User: The target is a MoaD/ThiS family protein from Gammaproteobacteria, and the binder is a nanobody.

Target sequence: MIPRPVEITVKLFATLRDFLPEDAKFHAFKVEVSADDSPQEVLDRFNVPRAMSHLVLLNGVYLSLTEREKALFRDGDTLSVWPPVAGG

Starting design: QVQLQESGGGLVQAGGSLRLSCAASGSISRIMLMDWDRQAPGKQRELVATIDSGGYTEYADSVKGRFTISRDNAKNTVYLQMNSLKPEDTAVYYCNAEILSRSGRLIDYWGQGTQVTVSS

Here is the predicted structure of the unmutated complex.
């Protein structure tokens, strides 16, 4: 049972596609999380390495390292993650 | 501050080919994702093809093997090569770009659409 459940969409781009579950489509999957979960806790749950979580956006807005540790989710939110950019 | 302009649509016989283009202009900072969507009359808009900033592509099952998305970064242009066209491909095709602003906001831009009509 998930306390205070909300459904979010997680999008993992570029090389992070390797961490997408089998049912993901177009870089995205839906997941039920607790409204008390932080973005970083959710990414850890899906085994996204912290070193590869370079650009993290909530509803298209950048999250600082401090913000990623806060309980910020509302139902219908989108969390998008991009890895560090390789040169060129 | 960013404009997307689709081109290349038209009327074509079944089995034919078309190449759509989508050129981005204006204050372009970082293009994170470009998509082609389509909407047929009476149907919901559907994602057809995507290409992300890492060059990874994905296609709707209905177009796999027939459509190819590609980009020319020097021209900020994305293409959709559409081969073996079928009447069910008839739709308005829309280009979308997700662009990261310098303020850290991901902003969606959409073109006005280009009509593709495939006759039997």
């Amino acid at each position: 049972m998930i306390p205070r459940p909300v459904e979010i969409t997680v999008k993992l781009f570029a090389t992070l596609r390797d961490f997408l579950p089998e049912d993901a489509k177009f870089h995205a999957f839906k997941v039920e999380v607790s409204a008390d979960d932080s973005p970083q806790e959710v990414l850890d749950r899906f085994n996204v390495p912290r070193a590869m979580s370079h650009l993290v956006l909530l509803n298209g807005v950048y999250l600082s390292l401090t913000e990623r540790e806060k309980a910020l989710f509302r139902d219908g939110d989108t969390l998008s993650v991009w890895p560090p950019v390789a040169g060129g | 501050q960013v404009q997307l302009q689709e081109s290349g649509g038209g009327l074509v016989q079944a089995g034919g080919s078309l190449r759509l283009s989508c050129a981005a202009s204006g204050s372009i900072s970082r293009i994170m994702l470009m998509d082609w969507d389509r909407q047929a009359p009476g149907k919901q808009r559907e994602l057809v093809a995507t290409i992300d900033s890492g060059g990874y592509t994905e296609y709707a099952d209905s177009v796999k093997g027939r459509f190819t998305i590609s980009r020319d970064n020097a021209k900020n242009t994305v293409y959709l090569q559409m081969n073996s066209l079928k009447p069910e491909d008839t739709a308005v095709y829309y280009c979308n770009a997700e662009i990261l602003s310098r303020s850290g906001r991901l902003i969606d831009y959409w073109g006005q659409g280009t009509q593709v009509t495939v006759s039997s």

How does this design sit on the target?

Reply: All structures and binding outcomes here are computed, with nothing measured in an assay. Numbering runs sequentially along each chain, without an antibody scheme.

The binder's CDR2 meets target loops: D52 rests against F13 and hydrogen-bonds to the A14 backbone, while Y56 lies across A14, T15 and R17. Binder T50, E58 and framework residue L47 gather around target F26. In CDR1, M32 touches target W82 and L33 touches target F13. In CDR3, L100 meets target L55, and L106 meets target L57 and G60. Backbone hydrogen bonds join binder G104 to target Y62 and binder L106 to target G60.

Each mutant is compared with its parent, the best design so far.

User: Binder D52 touches target F13 and bonds to the A14 backbone. Suppose I say D52S would impair recognition of the target. True?

Reply: True, predicted recognition is greatly impaired. The mutant has no reliable placement on the target, so its contacts cannot be read. Serine is shorter and uncharged, and may be unable to reach the backbone that aspartate bonds to.

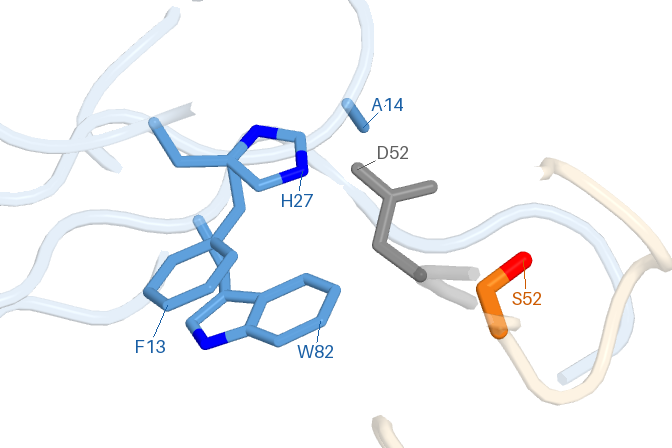
Binder swap D52S is shown near target F13, A14, H27 and W82, with the old side chain gray, the new one orange and target residues blue. Each close-up shows one of several predicted models, with close polar atoms joined by dashes; the text goes by what most predictions agree on, which may be fewer bonds.

User: Binder Y56 lies against target A14, T15 and R17. If we swap in Y56F, does the binder hold on any differently?

Reply: Not really; the predicted hold is about the same, and the parent stays. Phenylalanine touches the same residues, and binder E58 gains a hydrogen bond to the target's H27 backbone. The tyrosine hydroxyl appears dispensable.

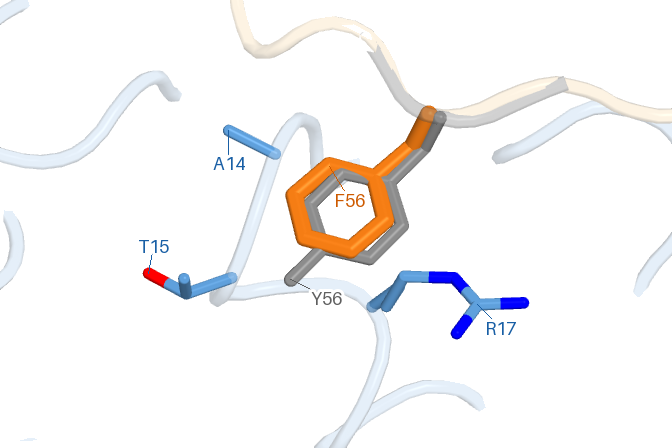
Binder swap Y56F is shown with target A14, T15 and R17.

User: Give me the expected outcome of D52R, which replaces the aspartate beside target F13 and A14.

Reply: Binding is likely much impaired relative to the parent. No dependable bound arrangement emerges. Arginine reverses the charge and is far longer, and either change could upset a close approach to the target's backbone.

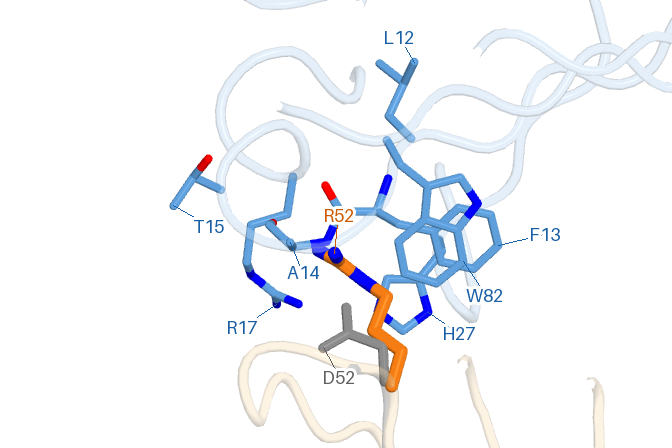
Binder swap D52R is overlaid on the parent's pose, near target residues including F13, A14, R17 and W82.

User: Binder Y59 only grazes target F26. How does Y59F compare with the parent in affinity?

Reply: It matches the parent closely in the prediction and is not adopted here. F59 remains at the fringe of target F26, so the lost hydroxyl probably contributes little to the interface.

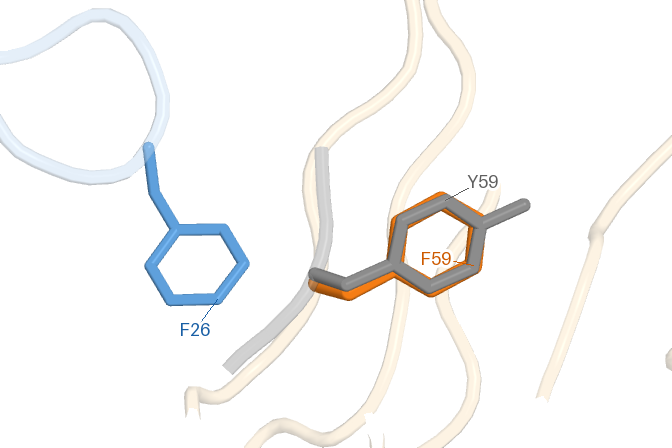
Binder swap Y59F is shown with target F26.

User: Binder Y56 covers target A14, T15 and R17, while E58 touches target F26 and bonds to its backbone. In the model, does Y56N+E58M tighten or loosen the complex?

Reply: It loosens the modelled complex greatly, leaving no trustworthy contacts. Asparagine offers less nonpolar surface than tyrosine, and methionine cannot reproduce glutamate's hydrogen bond. Either could matter, and this pair does not separate them.

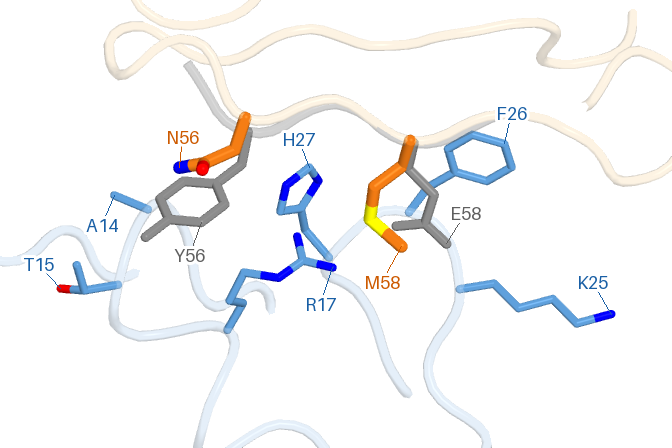
Binder swaps Y56N+E58M are overlaid on the parent's pose, with target A14, T15, R17, K25, F26 and H27.

User: D52Q+Y59F changes the binder's contact with target F13 and A14, along with the tyrosine skirting target F26. Is it tolerated without loss of affinity?

Reply: Yes, predicted affinity is about unchanged, so the parent stays. Binder Q52 keeps the F13 contact and the A14 backbone bond, touches target W82 and hydrogen-bonds to target H27. Meanwhile, binder Y56 loses contact with target T15. Since Y59F alone is neutral, glutamine seems a workable substitute for aspartate, and a negative charge is evidently not essential. The added contacts bring no net gain.

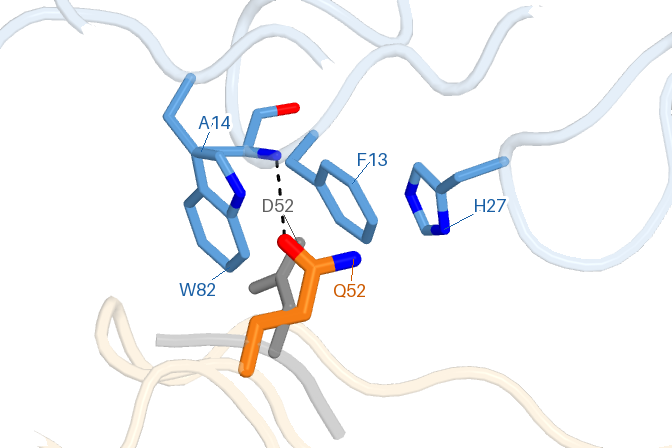
Binder swap D52Q is shown with target F13, A14, H27 and W82.

User: Y56I removes the ring lying on target A14, T15 and R17. Is it true that this would impair recognition?

Reply: Not true; predicted recognition stays steady, and the parent is retained. Isoleucine touches target A14 and R17 and trades T15 for H27, while binder E58 gains a bond to the H27 backbone. A branched hydrophobic side chain can apparently stand in for the ring.

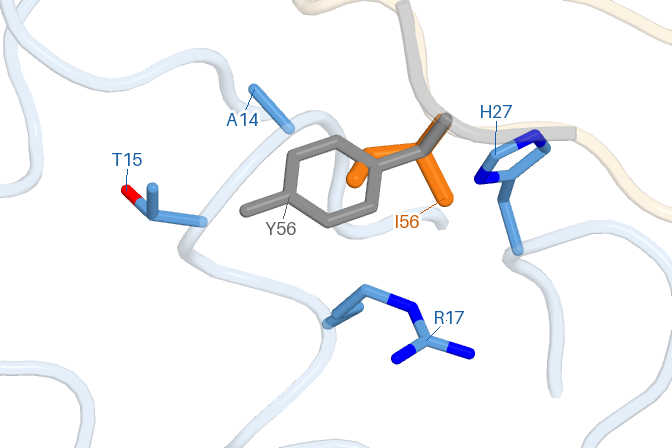
Binder swap Y56I is shown with target A14, T15, R17 and H27.

User: If D52F replaces the aspartate that touches target F13 and bonds to A14, does the binder's hold change?

Reply: Yes, it is predicted to lose much of its hold, with no convincing way to dock. Although target F13 and W82 are aromatic neighbors, phenylalanine cannot supply the side-chain hydrogen bond, and its bulk may crowd the site.

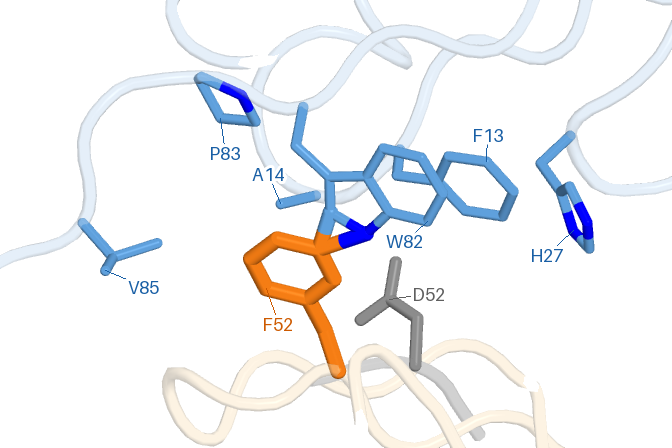
Binder swap D52F is shown among target residues including F13, A14, H27 and W82.

User: What is the expected outcome of Y56N alone, at the position covering target A14, T15 and R17?

Reply: Binding is likely far poorer than the parent's, and the binder's placement becomes uncertain. This swap is enough to cause a large loss without E58M, whose own effect remains unknown. With phenylalanine and isoleucine tolerated, the patch seems to want nonpolar surface.

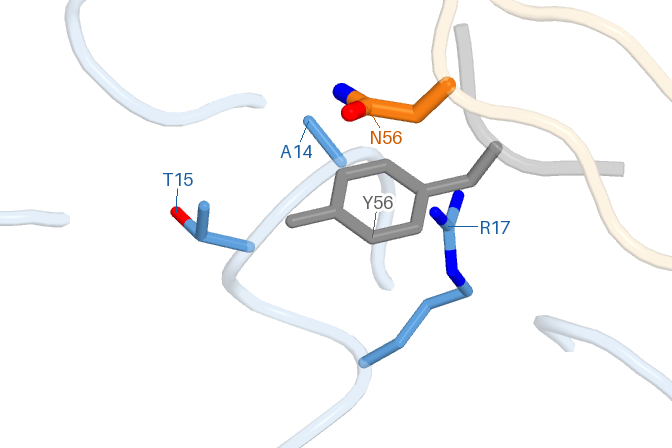
Binder swap Y56N is shown with target A14, T15 and R17.

User: Binder M32 in CDR1 leans on W82, in a target strand. Does M32I tighten or loosen the modelled complex?

Reply: It loosens it sharply in the prediction, and no reliable interface remains to inspect. Both residues are hydrophobic, so shape is the likelier cause. Flexible methionine may fit against the tryptophan in a way that isoleucine, branched near the backbone, cannot.

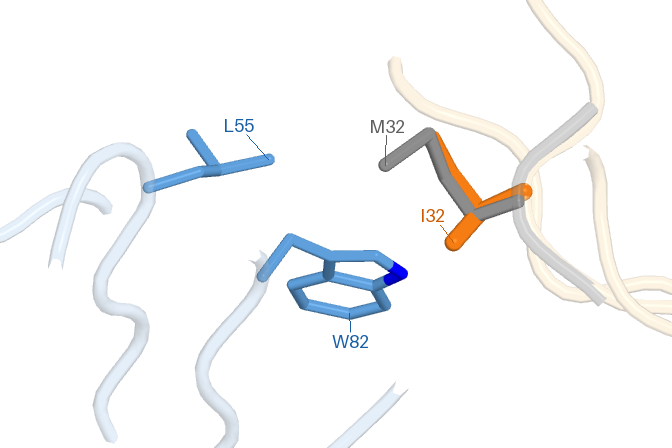
Binder swap M32I is shown with target L55 and W82.

User: Binder T50 touches target F26, and Y56 touches target A14, T15 and R17. Is T50I+Y56K tolerated without loss of affinity?

Reply: No, predicted affinity drops steeply, and the bound geometry is unresolved. Lysine would put a positive charge near target R17, while isoleucine removes a hydroxyl and adds bulk beside F26. Neither swap can be singled out.

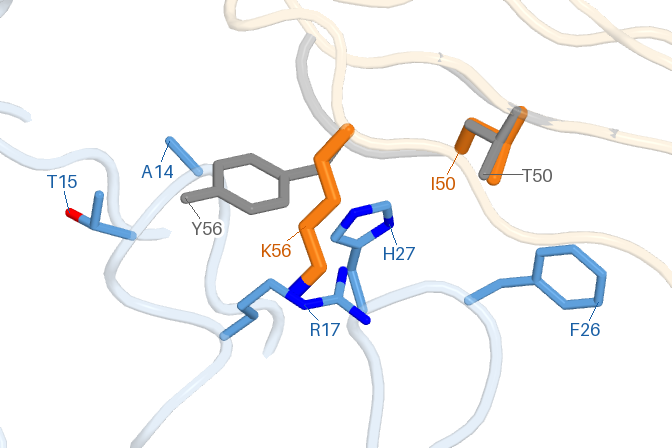
Binder swaps T50I+Y56K are overlaid on the parent's pose, with target A14, T15, R17, F26 and H27.

User: D52N turns the acid beside target F13 and A14 into an amide. It would impair recognition: true or false?

Reply: True, and the predicted loss is large. There is no dependable complex to explain why. Asparagine is close to aspartate in size, yet the longer glutamine is the amide that is tolerated. Perhaps the site depends on exactly where hydrogen-bond donors and acceptors fall.

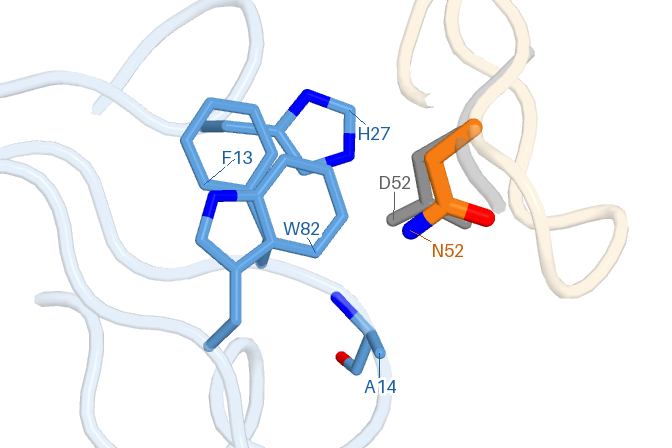
Binder swap D52N is overlaid on the parent's pose, with target F13, A14, H27 and W82.

User: With D52Y at that same contact with target F13 and A14, does the binder hold on any differently?

Reply: Yes, its computed hold is far weaker, and it finds no well-defined seat. As with phenylalanine, the ring may be too bulky, and its hydroxyl probably lies too far out to restore the backbone bond.

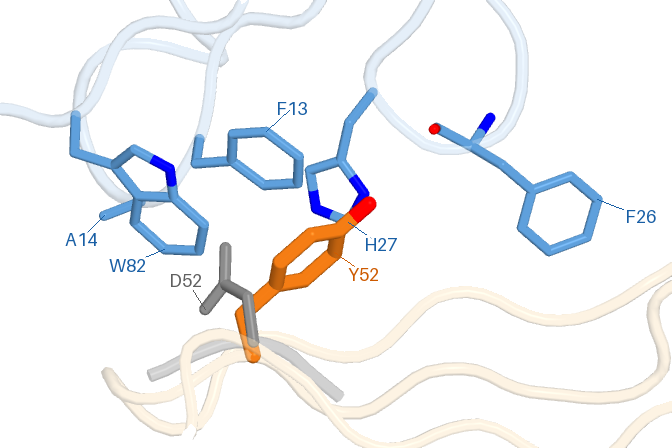
Binder swap D52Y is shown with target F13, A14, F26, H27 and W82.

User: Report the expected outcome of Y56V, replacing the tyrosine over target A14, T15 and R17.

Reply: Binding is likely improved, and this mutant becomes the parent. Valine touches target A14, R17 and H27, and binder E58 gains a bond to the H27 backbone. Isoleucine makes the same contacts without a gain, so contacts alone do not explain the result. The smaller valine may simply fit more comfortably.

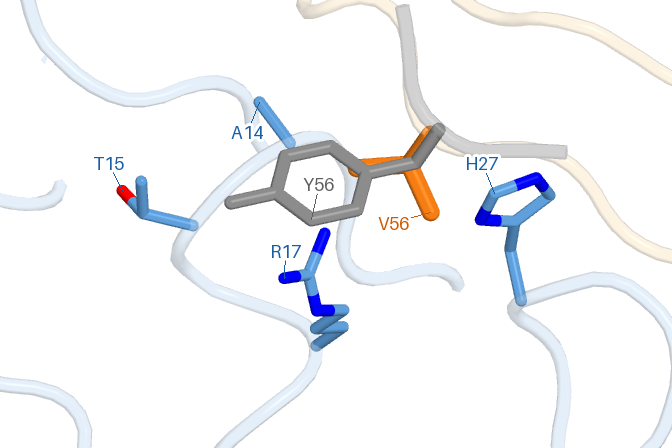
Binder swap Y56V is shown with target A14, T15, R17 and H27.

User: Binder T50 sits against target F26. How does adding T50K compare in affinity with the Y56V parent?

Reply: It falls far short in the prediction, with no credible docking arrangement. A long, charged lysine probably fits poorly where compact threonine meets the aromatic ring.

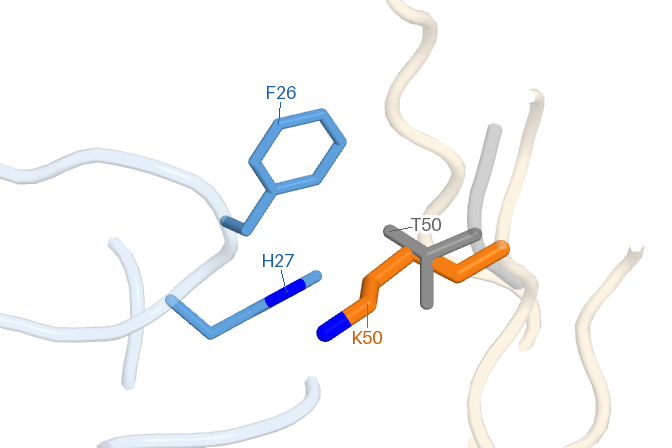
Binder swap T50K is shown with target F26 and H27.

User: Binder G104 in CDR3 pairs backbone to backbone with target Y62. In the model, does G104L tighten or loosen the complex?

Reply: It tightens the modelled complex, so the parent now carries Y56V+G104L. Leucine keeps the backbone hydrogen bond and lays its side chain against target Y62. The gain plausibly comes from hydrophobic contact that glycine cannot offer.

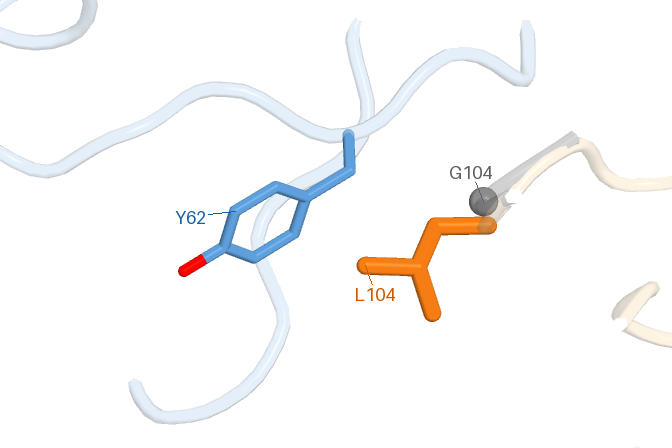
Binder swap G104L is shown with target Y62.

User: Binder M34 in CDR1 has no persistent contact with the target, and Y59 just brushes target F26. Is M34W+Y59F tolerated without loss of affinity?

Reply: Yes, and predicted affinity even improves, so both swaps are kept. W34 still makes no lasting target contact and F59 still only brushes F26, so their contacts do not explain the gain. Tryptophan might steady CDR1 from within the nanobody. However, M34W is never tested alone, and the neutral result for Y59F comes from an earlier parent, so the credit belongs to the pair.

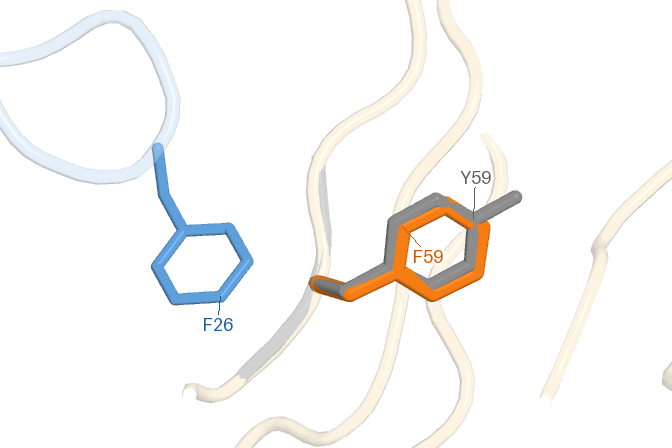
Binder swap Y59F is shown with target F26.

User: Which design is best overall?

Reply: The one carrying M34W+Y56V+Y59F+G104L, which is predicted to bind far better than the start.

Final design: QVQLQESGGGLVQAGGSLRLSCAASGSISRIMLWDWDRQAPGKQRELVATIDSGGVTEFADSVKGRFTISRDNAKNTVYLQMNSLKPEDTAVYYCNAEILSRSLRLIDYWGQGTQVTVSS

Its interface is modelled with confidence and retains most of the starting contacts. Binder V56 touches target A14, R17 and H27, and L104 rests on target Y62. Binder D52 now also touches target H27, and S53 hydrogen-bonds to target W82. Binder E58 bonds to the F26 backbone, but its bond to H27, seen in some mutants, does not persist.

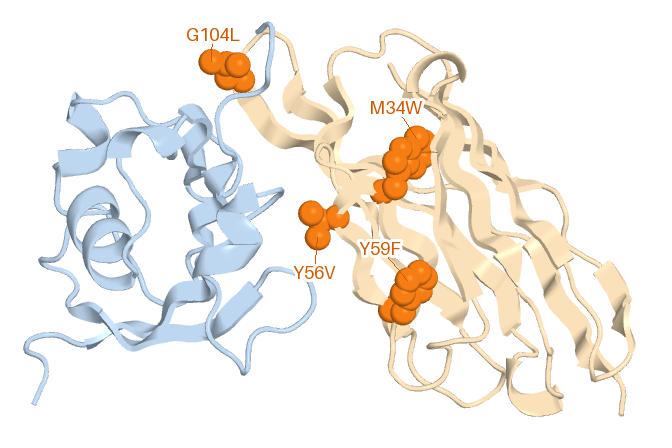
The whole final complex is shown with the target pale blue, the binder pale orange and the side chains that differ from the start as orange spheres.

User: What does this target want from a binder?

Reply: The predictions favor hydrophobic contacts arranged around hydrogen bonds to the target's backbone. At binder position 52, beside target F13 and A14, they favor aspartate, with glutamine tolerated. At 56, against target A14, R17 and H27, they favor a largely nonpolar side chain, with valine the best of those tried. At 104, they favor leucine against target Y62, with the backbone bond intact. They also favor keeping binder M32 on target W82 and T50 on target F26, and adding W34 and F59 together.

Binder L33, L47, E58, L100 and L106 also carry the modelled interface, though none is varied alone.

The predictions argue against serine, asparagine, arginine, phenylalanine or tyrosine at 52, asparagine at 56, lysine at 50, isoleucine at 32, and the T50I+Y56K pair.